Reading an antibody interface against an anti-sigma factor antagonist

The starting design is an antibody Fv that sits against helices and neighbouring loops of an anti-sigma factor antagonist from Streptosporangiaceae. The complexes described here are computer models, and every binding outcome is predicted from them rather than measured.

Target sequence: MNAIDTLPRSAVNATSPTLVHLSGDIDIATGPALRRRLMNTLAYSTGLLVLDLSQVTFCGAAGLGLLVGVQSRARARGITLALTRVPANVDRVLRLSGLAPHFPTTP

Starting design: VH: EVQLVQSGAEVKKPGESLKISCKGSGYSFTNHSIAWVRQMPGKGLEWMGMISPFDGVIRYSPSFQGQVTISADKSITTAYLQWSSLKASDTAMYYCARANFGDFGYLDYWGQGTLVTVSS VL: DIVMTQTPLSSPVTLGQPASISCRSSQSLVISYDDNALSWLQQRPGQPPRLLIYKASNRFSGVPDRFSGSGAGTDFTLKISRVEAEDVGVYYCMQGLRFPFTFGGGTKVEIK

In silico complex, binder last:
């Protein structure tokens, strides 16, 4: 499942958040490519990176680790990582793992 | 082996347009950003901007925003830097470099440079 | 923008002797506990820059072991343990933490 989406070319020069749509499963198999993509996206972000999780079907322990790692790199680069449209199953995993407070959400 | 091969030197007059190129080989082109770096005669290095060939996302340094256009054509593994109307102050050496943004931002492989001379 | 300040501006060195170049950033370049987003580039006369050191202390492929980097936070050093004739050129530090990524002003190493 391809979880790589991004904003159109030339949108990064305005003071607007970068929005990335994720989809499918986020696990050991899909994680490395997604991590690489998100690290590249952080290099182009101007203060806020928003991950839209509405089409994410599964986020296991590897997926949570990925989100934590991307959050850490975003913070080092002065970028806030936020989540939007978090599915109930993913939200439950975030709460049960104790990670929910680490990820600001947006409507 | 990773290589970035740039187009040849250019001599132009003020007001003319110009598009210079940077062809990458020896790696998966869409896996790395390409940065453009200016070096004015006798001066240091300046980061102009960068492009991700995967999705075409571009970011310009503020002093270059609106001054140049960065683009890429992933089907021929080539990045471009272009001016719609050159000025004498655009006289400089222009480098492309491959950016490694994994955990850190650094420029690991560099093109040979394209000298652009703008004079009447 | 993160300002990168290099000293000295020029470093005349006798062949076979060490050289040391300092780079200071206006903000911390720490990415994680041990990692700093600082790299060193060498530009020989008439040549493009080339990467010497990344992550403050990691030598890039093909770079001789006489080059070493150290430092963390805001203060970084590039050392050449025994300067050779081929080491003549300008050395730049670069921060890769926050856009716009920025270079130091350069340090010219020359043989006296």

H: and L: mark the binder's heavy and light chains, and unprefixed residues belong to the target. Numbering is sequential along each chain.

The heavy chain surrounds Y44, with hydrogen bonds from H:S33 and the backbones of H:I51 and H:S52, and packing from H:M50, H:V57 and H:R59. In CDR-H3, H:F101 rests on A43, while H:D103 forms salt bridges with R35 and R73. The light chain meets R73, A76 and R77. Each round mutates the baseline, meaning the best design so far.

In round 1, what follows from H:D55S and H:R59S in CDR-H2?

Result: predicted binding is weaker, and the baseline stands. H:D55 only grazes T6, whereas H:R59 lies against V12 and Y44 and hydrogen-bonds to the backbone of A43 and S45. Serine probably cannot match that reach, but the variant has no reliable pose and neither mutation is tested alone.

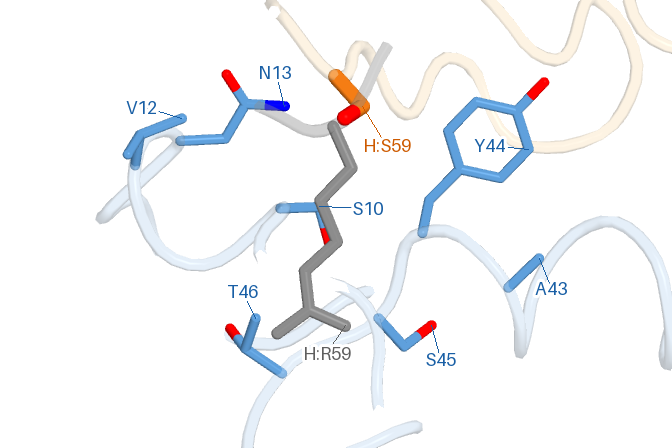
H:R59S near V12, A43, Y44 and S45, with the old side chain gray, the new one orange and target residues blue. Dashes in these pictures mark polar contacts in a single prediction; the discussion ignores those that don't recur across predictions.

How does H:I58T, also in CDR-H2, fare in round 2?

Result: it outperforms the baseline in silico and replaces it. Isoleucine brushes V12, N13 and Y44, and the smaller, polar threonine brushes only Y44. The binder shifts, so that H:N31 meets R36 and bonds through its backbone to N40. L:R98 gains a hydrogen bond to the R77 backbone, while L:L97 stops packing against R77. The benefit therefore seems indirect.

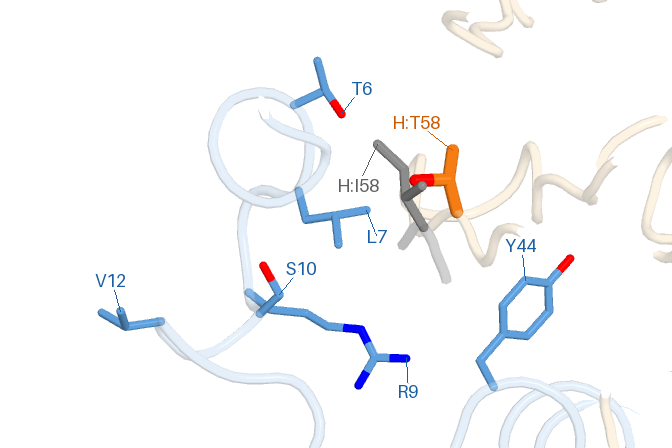
H:I58T with R9, V12 and Y44.

What does H:F101I do to CDR-H3 in round 3?

Result: it is predicted to weaken binding greatly and is dropped. The phenylalanine lies against N40 and A43, and the variant cannot be placed with confidence. A flat ring may cover this stretch of helix in a way that branched isoleucine cannot.

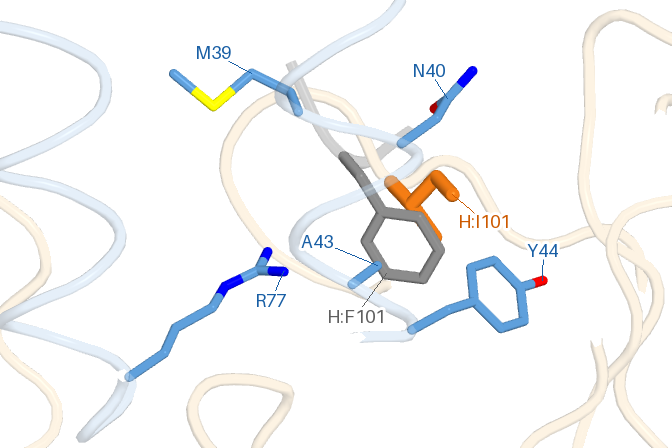
H:F101I beside N40, A43 and Y44.

Does round 4, pairing H:H32Y in CDR-H1 with L:S32P in CDR-L1, help or hurt?

Result: predicted binding is stronger, and both mutations join the baseline. L:S32 skims R73, but L:P32 sits against S72 and R73, although the L:G96 backbone loses its hydrogen bond to R77. Neither H:H32 nor H:Y32 touches the target consistently. Proline may add packing and stiffen its loop, but an indirect contribution from the tyrosine remains possible.

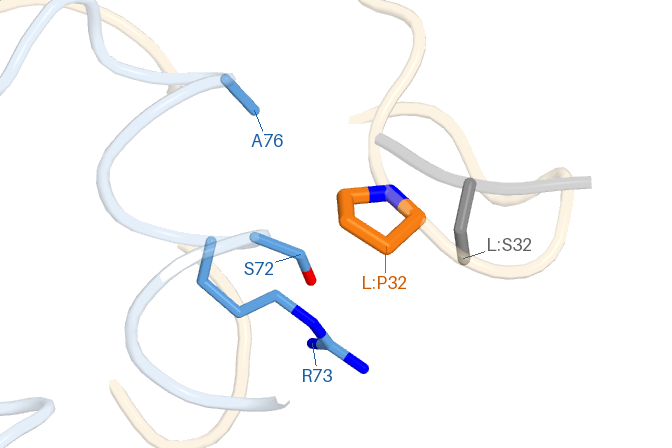
L:S32P beside S72, R73 and A76.

What about H:R59Y in CDR-H2 with L:L97A in CDR-L3, in round 5?

Result: the pair underperforms badly in silico and is discarded. No dependable pose emerges. Tyrosine is unlikely to reproduce arginine's hydrogen bonding to the A43 and S45 backbone, and alanine offers A76 less surface than leucine does. Either could matter.

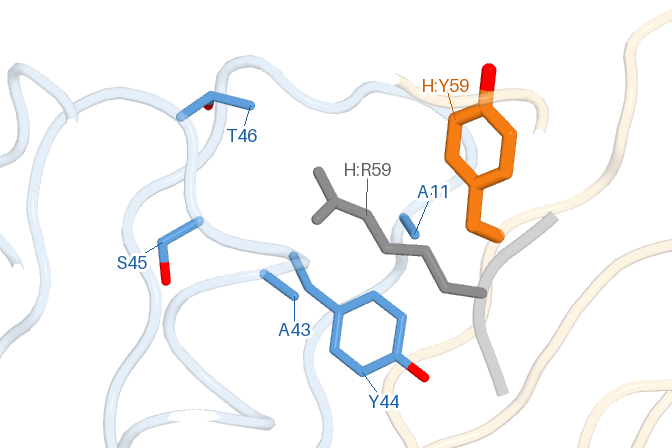
H:R59Y near A43, Y44 and S45.

In round 6, how do H:I51L in CDR-H2 and H:D103E in CDR-H3 perform?

Result: predicted binding is much weaker, so neither is kept. H:L51 preserves the backbone hydrogen bond to Y44. H:E103, however, only grazes R73, where aspartate pairs with R35 and R73, and H:N31 loses its hold on R36 and N40. The longer acid may fit poorly despite its identical charge, though the leucine could also contribute.

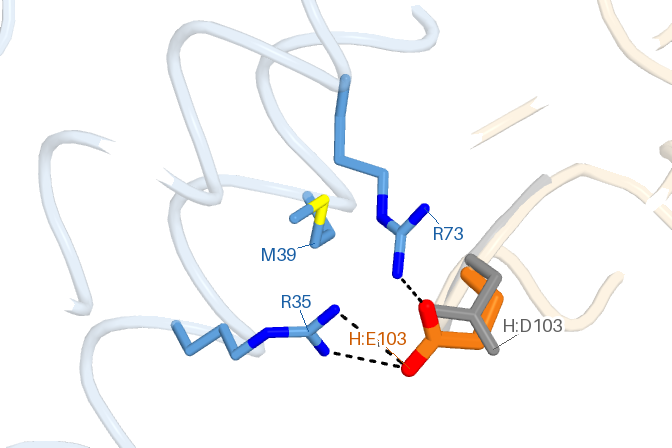
H:D103E with R35, M39 and R73.

Round 7 combines H:V57I in CDR-H2 with H:F101I and H:G105W in CDR-H3. What happens?

Result: the combination is predicted to weaken binding sharply, and the baseline stays. H:I57 still meets Y44, but H:I101 contacts N40 instead of A43. H:W105 presses on A43 and Y44, whereas glycine merely brushes R77. In the shifted pose, H:S52 and H:D55 hydrogen-bond to N40 in place of H:N31, and A43 loses its H:M50 packing and H:R59 hydrogen bond. Tryptophan may crowd the site, but H:F101I is already unfavorable alone.

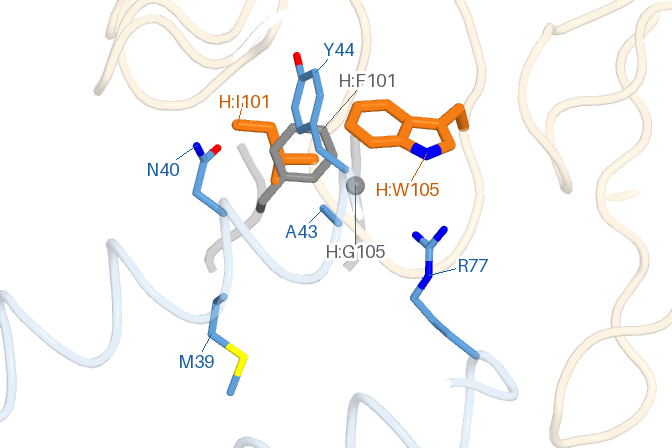
H:F101I and H:G105W near N40, A43, Y44 and R77.

Where does round 8 land, with H:S52L and H:R59Q in CDR-H2 and L:L97T in CDR-L3?

Result: it underperforms by a wide margin in silico and is set aside. In the baseline, H:S52 and H:R59 both lie against Y44, and L:L97 engages A76 and R77. Without a trustworthy model of the variant, crowding by leucine and the loss of arginine's hydrogen bonds are only candidate explanations.

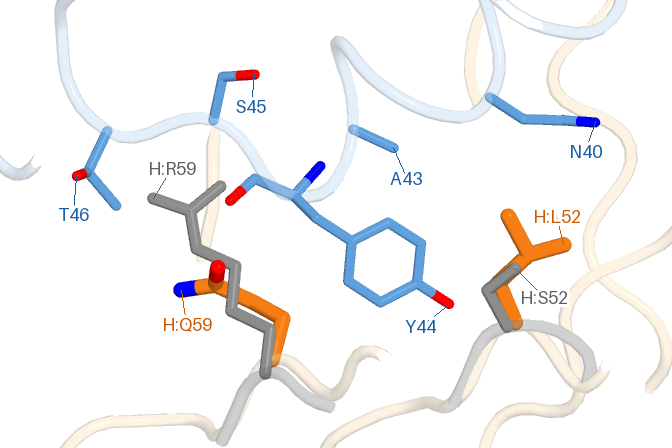
H:R59Q and H:S52L laid onto the earlier pose, near A43, Y44 and S45.

What comes of H:N31S in CDR-H1 with H:D103W and H:F104V in CDR-H3, in round 9?

Result: predicted binding is far weaker, and none is retained. The variant's placement is uncertain. The mutations shorten a residue touching R36 and N40, remove the acid facing R35 and R73, and shrink a ring spanning R73, A76 and R77. Their separate costs are unknown.

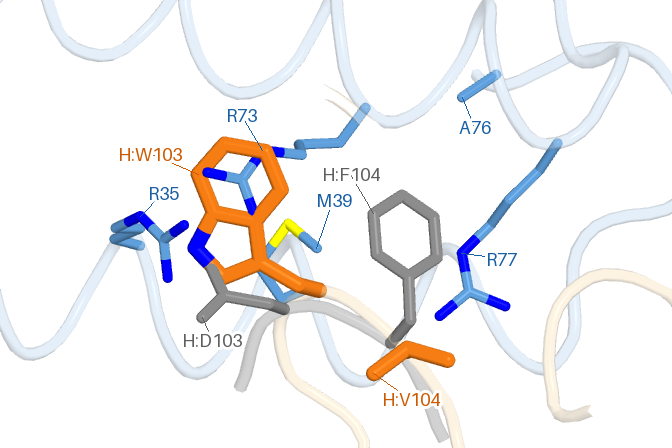
H:D103W and H:F104V laid onto the earlier pose, with R35, R73, A76 and R77.

How does CDR-H3 respond to H:F101L and H:G102R in round 10?

Result: this variant heavily underperforms in silico and is dropped. It has no convincing pose. In the baseline, H:F101 covers A43 and the H:G102 backbone bonds to R35. Losing the ring may hurt again, and a new arginine could be repelled by R35 and R36.

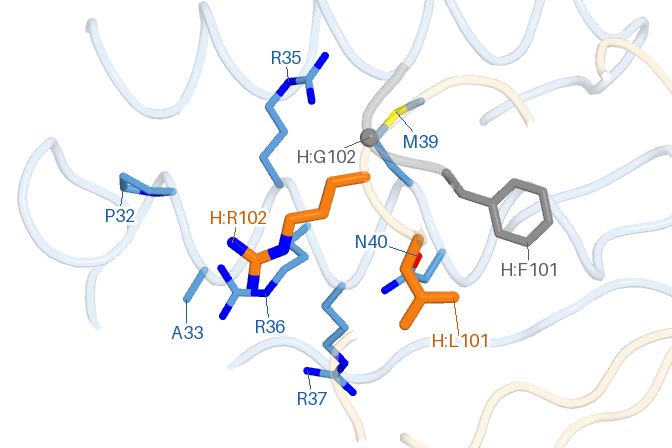
H:G102R and H:F101L laid onto the earlier pose, near R35, R36 and N40.

Round 11 brings H:N31Q in CDR-H1, H:R59H in CDR-H2 and L:V30M in CDR-L1. What is their effect?

Result: they are predicted to weaken binding severely, leaving the baseline unchanged. The new contacts cannot be assigned reliably. Histidine may fall short of the A43 and S45 backbone, and glutamine may disturb the fit at R36 and N40. L:V30 hardly reaches A76, but a longer methionine need not be harmless.

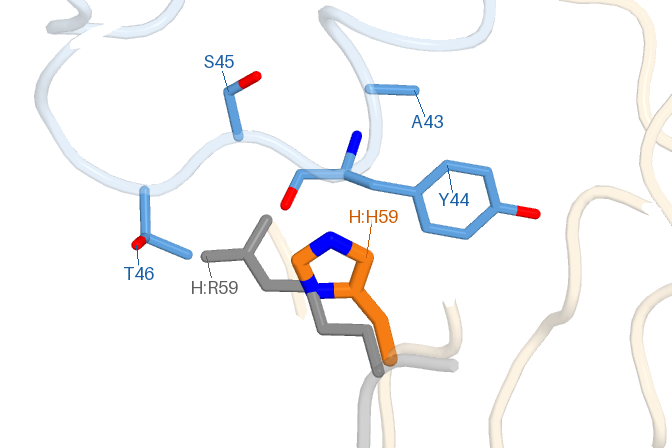
H:R59H beside A43, Y44 and S45.

What does L:R98W alone do in CDR-L3, in round 12?

Result: predicted binding is much weaker, and the mutation is rejected. Arginine hydrogen-bonds to the A76 backbone and lies along R77. The variant settles into no credible pose, perhaps because tryptophan is too bulky here.

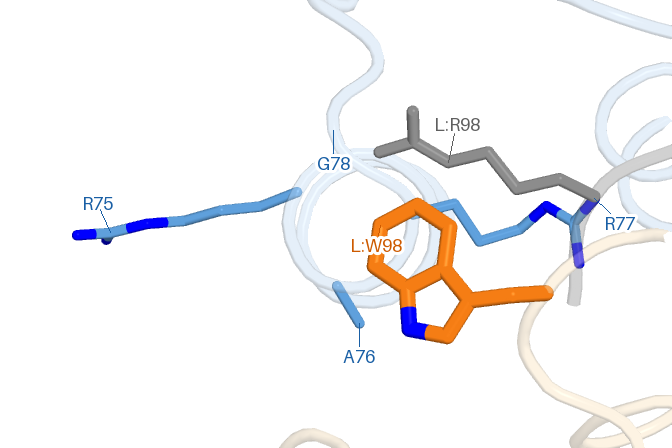
L:R98W near A76 and R77.

In round 13, how do H:S52D in CDR-H2, H:G102I in CDR-H3 and L:R98H in CDR-L3 fare?

Result: together they are predicted to strengthen binding, and all enter the baseline. H:D52 keeps serine's contacts with Y44 and adds salt bridges to R9 and R37. H:I102 trades a backbone bond to R35 for packing against R36. L:H98 stays on R77 but gives up the bond to A76.

Elsewhere, H:F54 meets R37 and L:G96 regains its bond to R77, while H:R59 loses its bond to S45 and H:D103 loses its salt bridges. An acid between target arginines plausibly helps offset these losses, but no mutation here is isolated.

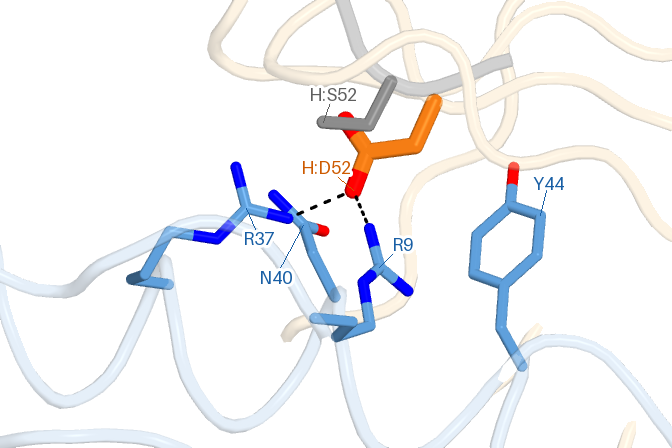
H:S52D with R9, R37, N40 and Y44.

What happens with H:S33M in CDR-H1, in round 14?

Result: it underperforms drastically in silico, so serine stays. Its hydroxyl hydrogen-bonds to Y44. Methionine lacks that group and probably needs more room, although the model is too uncertain to show a clash.

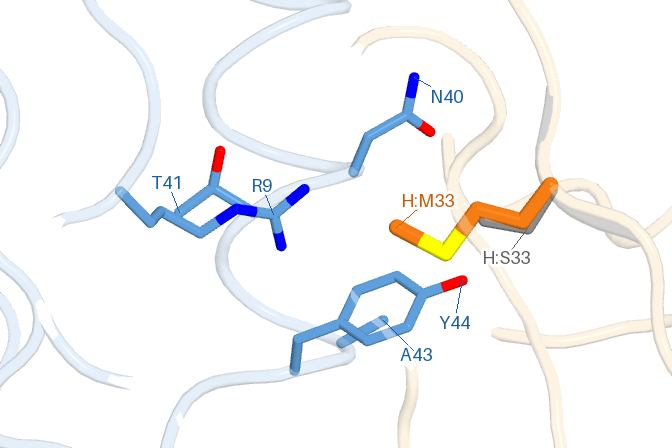
H:S33M laid onto the earlier pose, near N40, A43 and Y44.

How does H:V57I in CDR-H2 behave on its own in round 15?

Result: predicted binding is essentially unchanged, and the baseline keeps valine. Both side chains lie against R9 and Y44. Isoleucine also reaches V12, but that extra contact brings no evident gain.

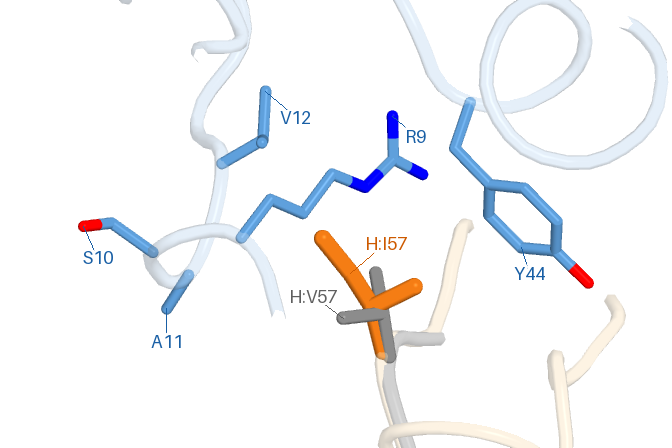
H:V57I beside R9, V12 and Y44.

The best design overall comes from round 13, and its predicted binding is far stronger than that of the start. It carries H:H32Y, H:S52D, H:I58T, H:G102I, L:S32P and L:R98H, and its interface is modelled with confidence.

Final design: VH: EVQLVQSGAEVKKPGESLKISCKGSGYSFTNYSIAWVRQMPGKGLEWMGMIDPFDGVTRYSPSFQGQVTISADKSITTAYLQWSSLKASDTAMYYCARANFIDFGYLDYWGQGTLVTVSS VL: DIVMTQTPLSSPVTLGQPASISCRSSQSLVIPYDDNALSWLQQRPGQPPRLLIYKASNRFSGVPDRFSGSGAGTDFTLKISRVEAEDVGVYYCMQGLHFPFTFGGGTKVEIK

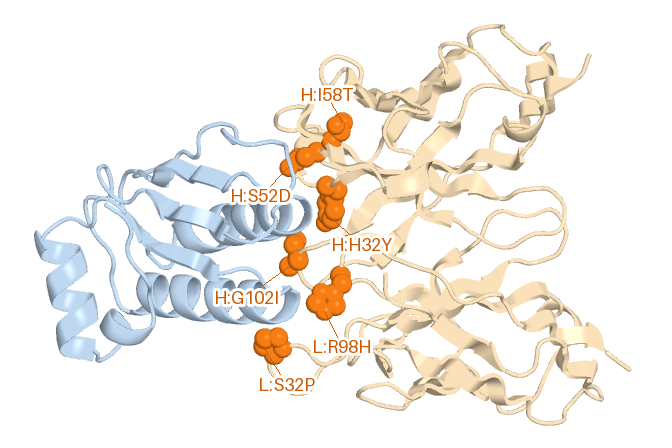
The whole final complex, with the target pale blue, the binder pale orange and side chains that differ from the start as orange spheres.

Against this target, the predictions favor a close fit around A43 and Y44: a small hydrogen-bonding H:S33, hydrophobic H:M50, aromatic H:F101, valine or isoleucine at H:57, and a long H:R59 that reaches the target's backbone. The backbones of H:I51 and H:D52 also bond to Y44.

The target's arginines suit both charge pairing and packing. In the favored model, acidic H:D52 pairs with R9 and R37, and H:D55 with R9, while H:N31 and H:I102 lie against R36 and H:F54 against R37. Nonpolar H:F104, L:P32 and L:L97 cover the helix face from S72 to R77, supported by L:H98 and CDR-L3 backbone bonds to R77.

The predictions argue most directly against methionine at H:33, isoleucine at H:101 and tryptophan at L:98. They also disfavor every variant that replaces H:R59 or H:D103, though those always carry other mutations, and the final design does without the H:D103 salt bridges.